# Designing a minibinder against translation initiation factor IF-3

A tyrosine, with an aromatic ring for packing and a hydroxyl for hydrogen bonding, sits on a helix of the target, bacterial translation initiation factor IF-3. Strands and loops complete the site.

Target sequence: MTIAKDMMVNDGIRARELRLIDQNGDQLGVKTKAEALKVAEQADLDVVLVAPKAKPPVARIMDYGKYRFEQQKKNVKLVKNKK

Starting binder, a 63-residue helical minibinder: QSSETEERLEINAIIRYMFEFFNGGDPYEIYRQLRELKRRSKSEIVRAMAEDLLEEIEEYINQ

Predicted complex (target, then binder):
């Protein structure tokens, strides 16, 4: 069973309202999904659902592709050291 | 200010744990580290993020 399929980004987010954290870590308050996507689009970033079970769900503005790439680099190093 | 920097680091740590968990990382180890982070954090948003991921991991373990 893979958990990776449950990641919710941009249009994949089902919630109508989100607590939004911007790219700097500042809270922007509760926004609609549409408002969050607009903020991300204007910053050329993504909306990433980081706490889907919170009420309202928490999302963060971030470069999802870059974040995944940087995590892959760290995970590769960690795996080498573990082995 | 140092508390703002700490909050940003904690947010990044939770996001890293989230991706590790969703990519098949050890749920028991991630759970333990998240509980410690939640206990130490002074940030309401960090604690809410940690609690949410802890609940997700608990549901996975209890399946």

All structures and outcomes here are computed, so each verdict reflects a predicted interface and not a laboratory measurement. Each trial mutates the reference, meaning the best design so far. The first reference is the starting binder, which the model cannot place reliably on the target.

## The binder's helices and the target surface

Trial 1 makes I15T and M18A in helix 1, and affinity is expected to stay about the same. Both mutations trim hydrophobic side chains, but the binder has no settled position before or after, so there are no dependable contacts to compare.

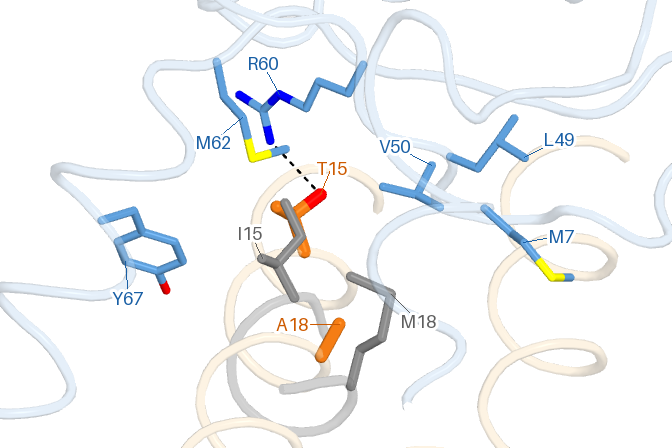
I15T and M18A near target V50, R60 and Y67, with old side chains in gray, new ones in orange and target residues in blue. Dashes in these pictures mark polar contacts in a single prediction; a bond that most other predictions lack is treated as absent in the text.

Trial 2 pairs F19M in helix 1 with I45L in helix 3, and the modelled interface is essentially unchanged. Both positions remain hydrophobic with a different shape, and the binder's placement remains uncertain.

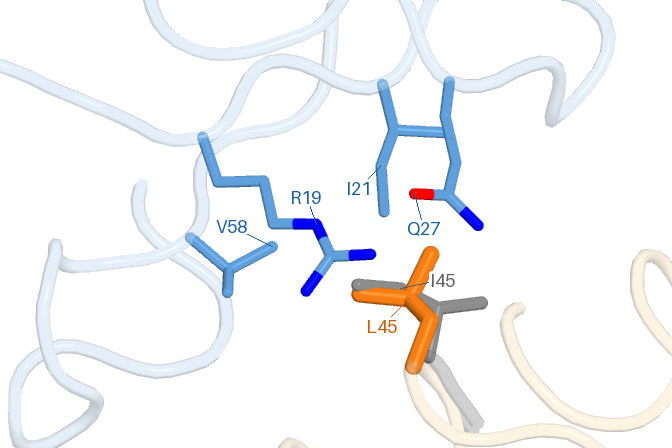
I45L beside target R19, I21, Q27 and V58.

F19W and E59W, in trial 3, make little difference to predicted affinity. Tryptophan offers a broad surface for burial, yet adding it to both helix 1 and helix 3 yields no well-defined complex.

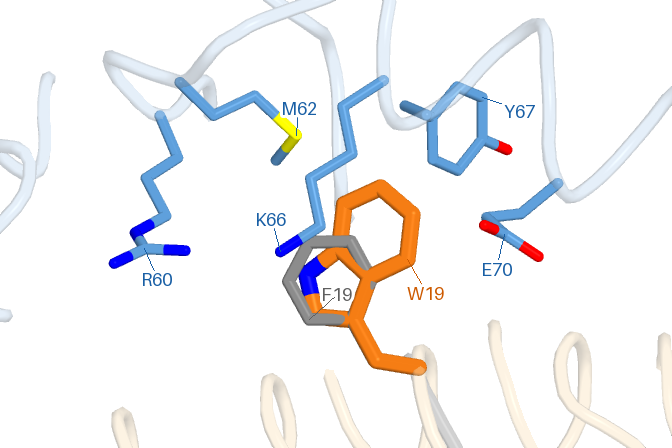
F19W near target M62, Y67 and E70, with the old binder superimposed on the new pose.

Trial 4, I15V, is expected to give a weaker binder. Valine is one carbon smaller than isoleucine, but neither design docks convincingly, so contacts cannot explain the drop. The starting binder remains the reference.

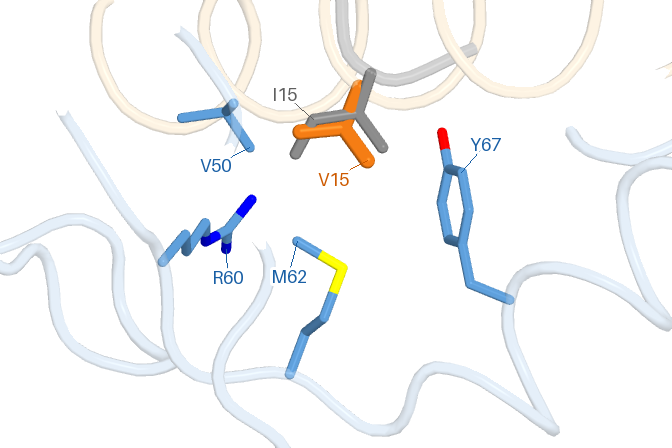
I15V near target V50, R60, M62 and Y67.

## Helix 1 and the target helix around Y67

Trial 5 combines F19M and F22H, and the modelled interface improves greatly. The binder now takes a definite pose. Its M19 lies against target Y67, while its H22 hydrogen bonds to that tyrosine and rests against target K5 and Q71.

Histidine keeps a flat ring but adds polar nitrogens, which plausibly suits these partly polar surroundings better than phenylalanine. F19M brought no gain alongside I45L in trial 2, which hints that H22 matters, but F22H is not tested alone. Both mutations enter the reference.

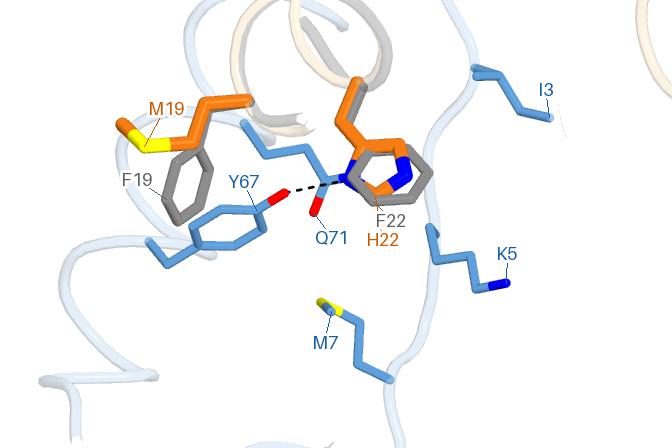
F22H and F19M with target K5, M7, Y67 and Q71, the old binder superimposed on the new pose.

N23A, trial 6, is expected to enhance affinity. The binder's asparagine touched target Q71 and K74, whereas alanine touches only K74, and the neighbouring H22 gains contact with target M7. A small, helix-favoring residue may let this end of helix 1 settle more comfortably. The reference now carries F19M, F22H and N23A.

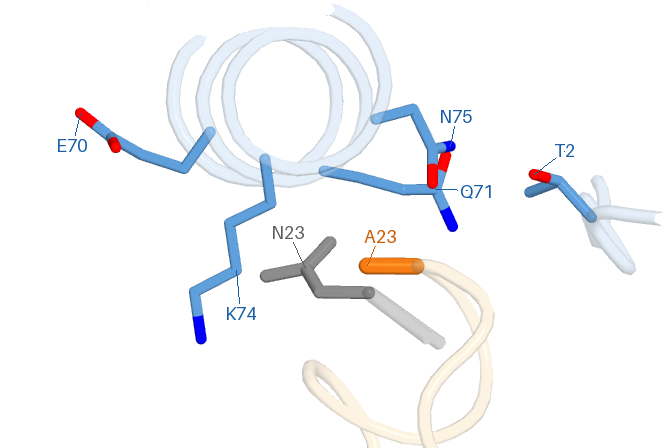
N23A beside target Q71, K74 and N75.

## The target's strands and the K53 loop

With M18A and I45L in trial 7, the modelled interface deteriorates sharply. Binder M18 lay against target V50, and alanine makes no lasting contact. Binder I45 touched target R19, I21, Q27 and V58, while leucine keeps R19 and Q27 but misses the hydrophobic pair.

The hydrogen bond from H22 to target Y67 and the contact of A23 with target K74 also go. New contacts, including a hydrogen bond from binder R8 to the backbone of target N24, do not compensate. Lost hydrophobic packing is a likely cause, though this trial cannot divide the blame.

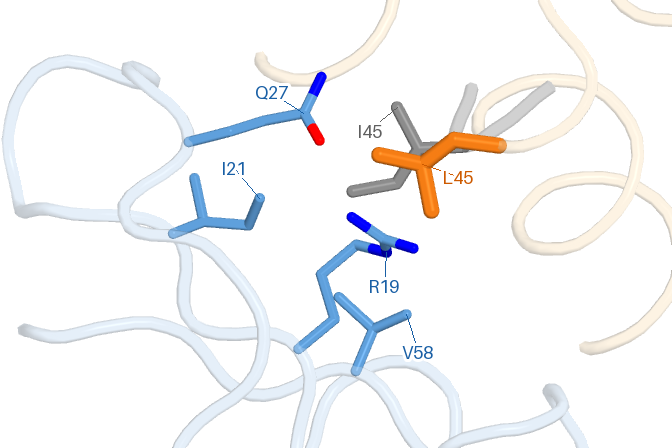
I45L against target R19, I21, Q27 and V58.

Trial 8, A48D in helix 3, is expected to reduce affinity greatly. Old and new side chains alike only graze target A54, so the local contacts explain little. Farther away, binder R8 loses contact with target N24, and binder F21 with target I3. A charge at this edge may be costly to accommodate and may nudge the whole binder.

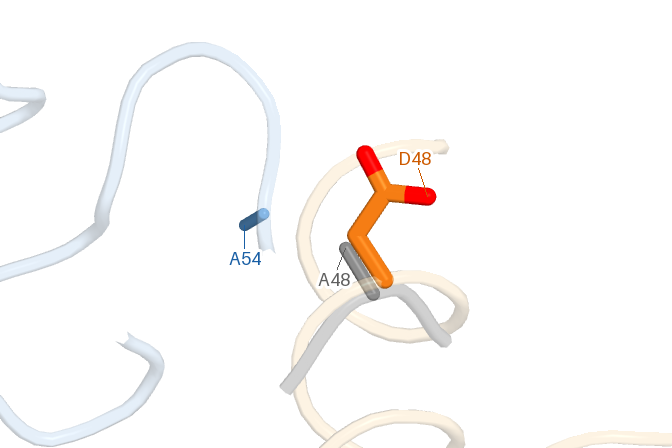
A48D next to target A54.

M18A and E59D together, in trial 9, are expected to make a much weaker binder. The model no longer finds a reliable pose. In the reference, M18 covers target V50 and E59 forms a salt bridge with target K53. Aspartate keeps the charge with less reach, so either shortened side chain could contribute.

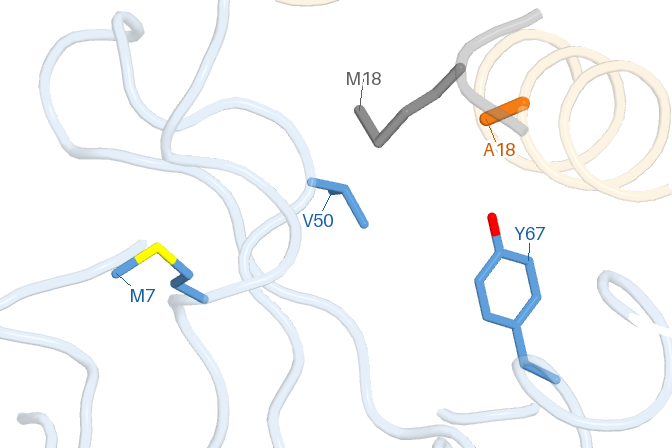
M18A near target M7, V50 and Y67.

Trial 10 introduces D52S and E56V in helix 3, and predicted affinity falls steeply. Serine preserves the hydrogen bond from binder D52 to the backbone of target K53, along with contact to A51 and K53, but loses P52. Valine gives up the salt bridge and packing of binder E56 with target K5.

Binder M18, M19 and M49 gain contacts, while R8 and F21 lose some. Removing acidic groups beside target lysines probably hurts, although the mutations' shares are unknown.

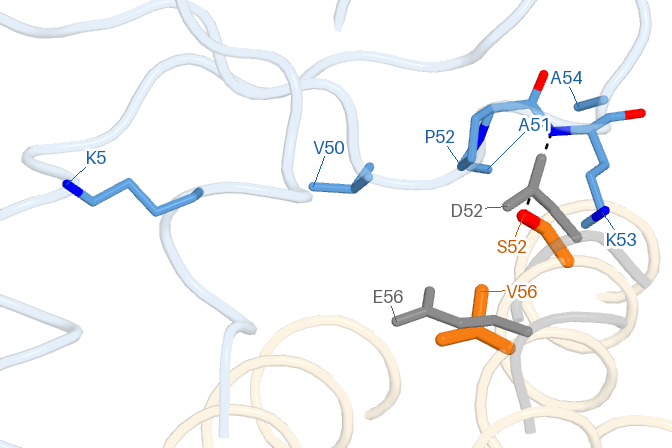
D52S and E56V with target K5, A51, P52 and K53.

The modelled interface also deteriorates greatly with R39M and D52S in trial 11. Position 39, in helix 2, has no persistent target contact as arginine or methionine. S52 again holds the backbone hydrogen bond and misses target P52. Binder E55 gains packing on target K53, but binder F21 and Y60 both leave target I3. D52S is the more obvious suspect, though R39M could act through the fold.

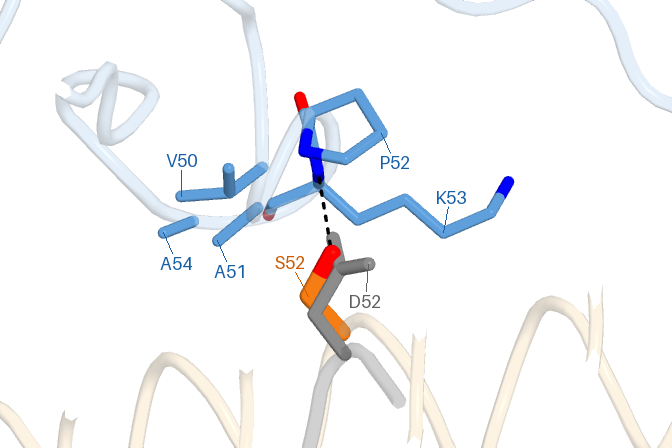
D52S beside target A51, P52, K53 and A54.

## Hydrophobic side chains around V50

Trial 12, L53T in helix 3, is expected to give a far weaker binder. Neither leucine nor threonine contacts the target consistently. Even so, binder I15 comes away from target V50 and binder F21 from target I3, while binder M49 picks up target A51. The leucine may support the helix packing that positions these side chains, a job poorly suited to a smaller, polar, beta-branched residue.

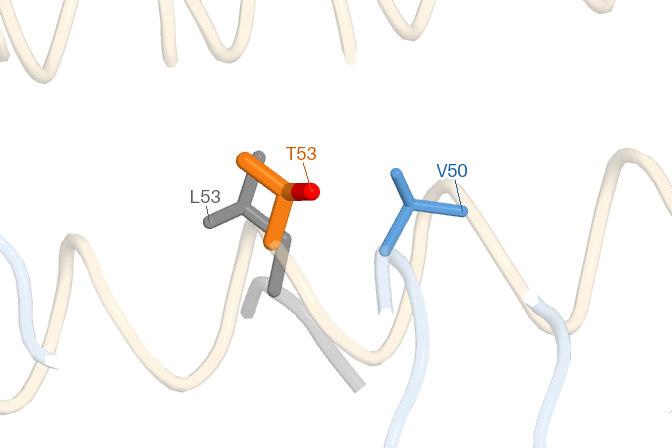
L53T near target V50.

Combining A48D and D52S in trial 13 is expected to reduce affinity sharply. D48 now packs against target A54 and hydrogen bonds to the backbone of target K55, while S52 again lacks the P52 contact. Binder M18, M49 and E55 add contacts, but F21 loses target I3 and I45 loses target Q27. A48D was already very costly alone, and a new hydrogen bond does not rescue it here.

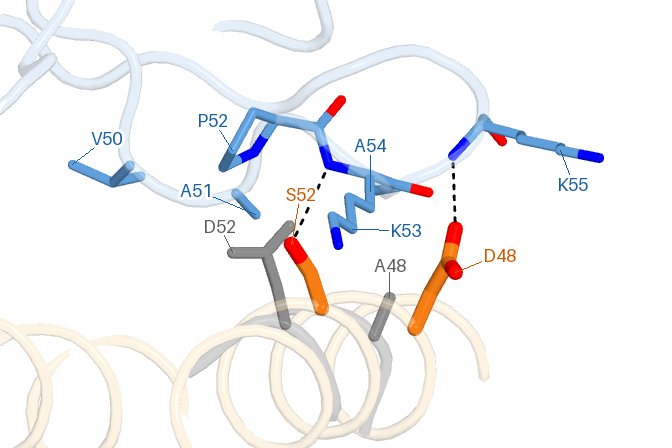
D52S and A48D along target A51, P52, K53, A54 and K55.

Trial 14 tests M18A alone, and the modelled interface deteriorates severely. Binder M18 no longer covers target V50, and the complex loses its defined pose. This suggests that the long hydrophobic side chain is an anchor, and its removal could account for much of the damage in trials 7 and 9. In trial 1, there was presumably no settled interface to lose.

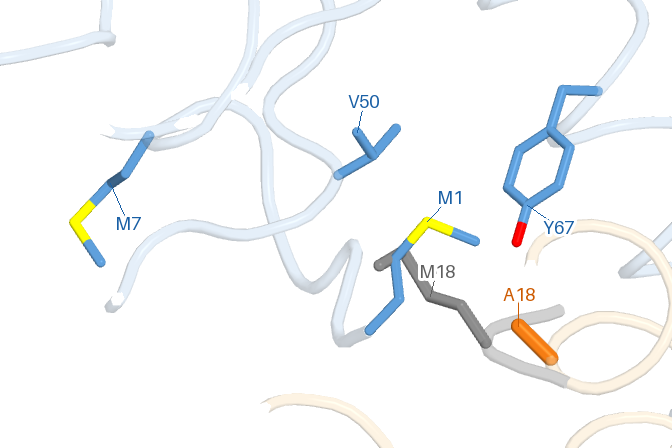
M18A with target M1, M7, V50 and Y67.

## The helix and loop at either side of the site

Trial 15 makes M19V and D52Y, and is expected to produce a much weaker binder. Binder M19 spanned target Y67 and E70, whereas the shorter valine holds neither. Y52 touches target M8, V50, A51 and P52 but lacks the aspartate's hydrogen bond to the K53 backbone.

The binder moves on the target. Its H22 now packs on Y67 and hydrogen bonds to Q71, while its R8, I15 and F21 lose target N24, V50 and I3, respectively. Lost reach at position 19 and added bulk at position 52 are both plausible causes.

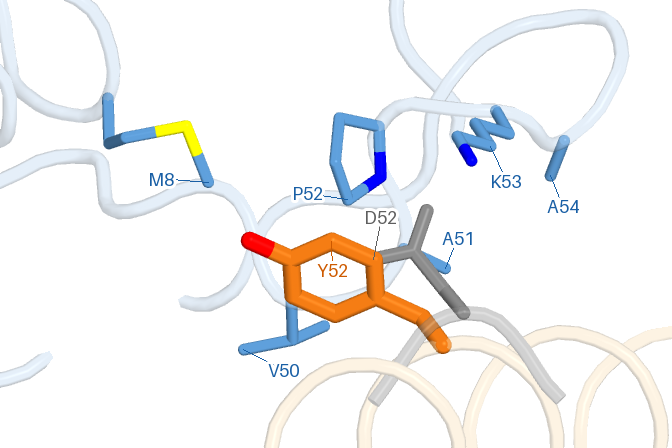
D52Y among target M8, V50, A51, P52 and K53.

A23Y and E59W, in trial 16, lower predicted affinity by a large margin. Y23 trades the alanine's contact with target K74 for a backbone hydrogen bond to target N75, and binder H22 loses target M7. W59 finds no lasting partner to replace the salt bridge with target K53. Crowding near H22 and the missing charge may both contribute.

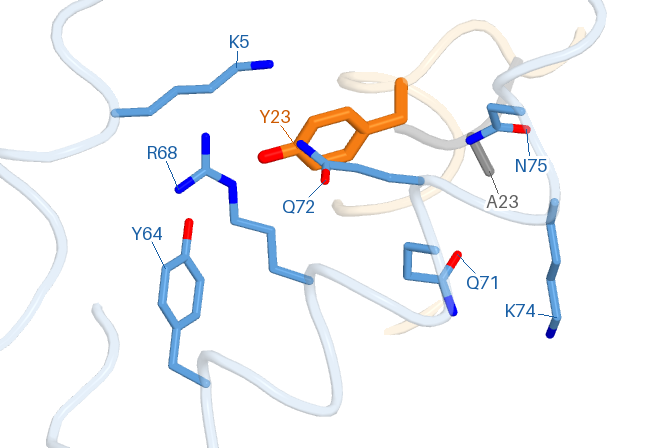
A23Y near target Q71, K74 and N75.

## The whole interface

The best design is the reference from trial 6, carrying F19M, F22H and N23A. It has a confidently modelled interface and is expected to be a far stronger binder than the start.

Final sequence: QSSETEERLEINAIIRYMMEFHAGGDPYEIYRQLRELKRRSKSEIVRAMAEDLLEEIEEYINQ

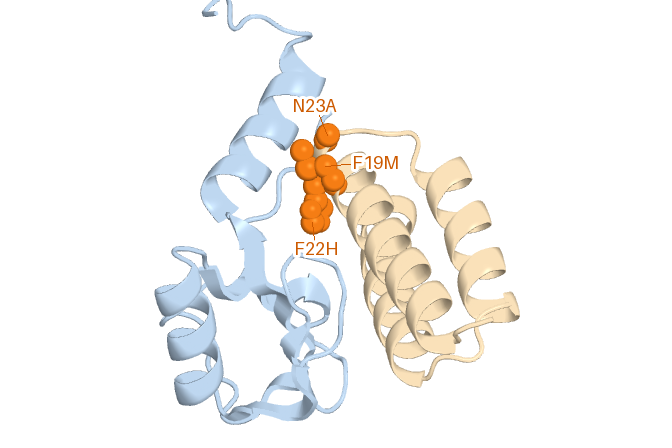
The final complex, with the target in pale blue, the binder in pale orange and side chains that differ from the start as orange spheres.

The predictions favor a hydrophobic centre against the target's strands. Binder M18 on target V50 has the clearest support, joined by I15 on V50 and R60, I11 and I45 on I21, and I45 and M49 on V58. At the target helix, they favor flexible M19 against Y67 and E70, a polar ring at H22 that hydrogen bonds to Y67, and a small A23 beside K74.

Around this centre, the favored design meets charge with charge. Binder D52 hydrogen bonds to the backbone of target K53, E55 and E59 pair with its side chain, E56 pairs with target K5, and R8 pairs with target D26. Binder F21 and Y60 cover target I3, and the F21 contact disappears in many designs predicted to be weaker.

The predictions argue most directly against alanine at binder position 18, aspartate at 48 and threonine at 53. With less certainty, because these mutations come in pairs, they also disfavor valine at 19, a bulky ring at 23, leucine at 45 and replacing the acidic residues at 52, 56 and 59.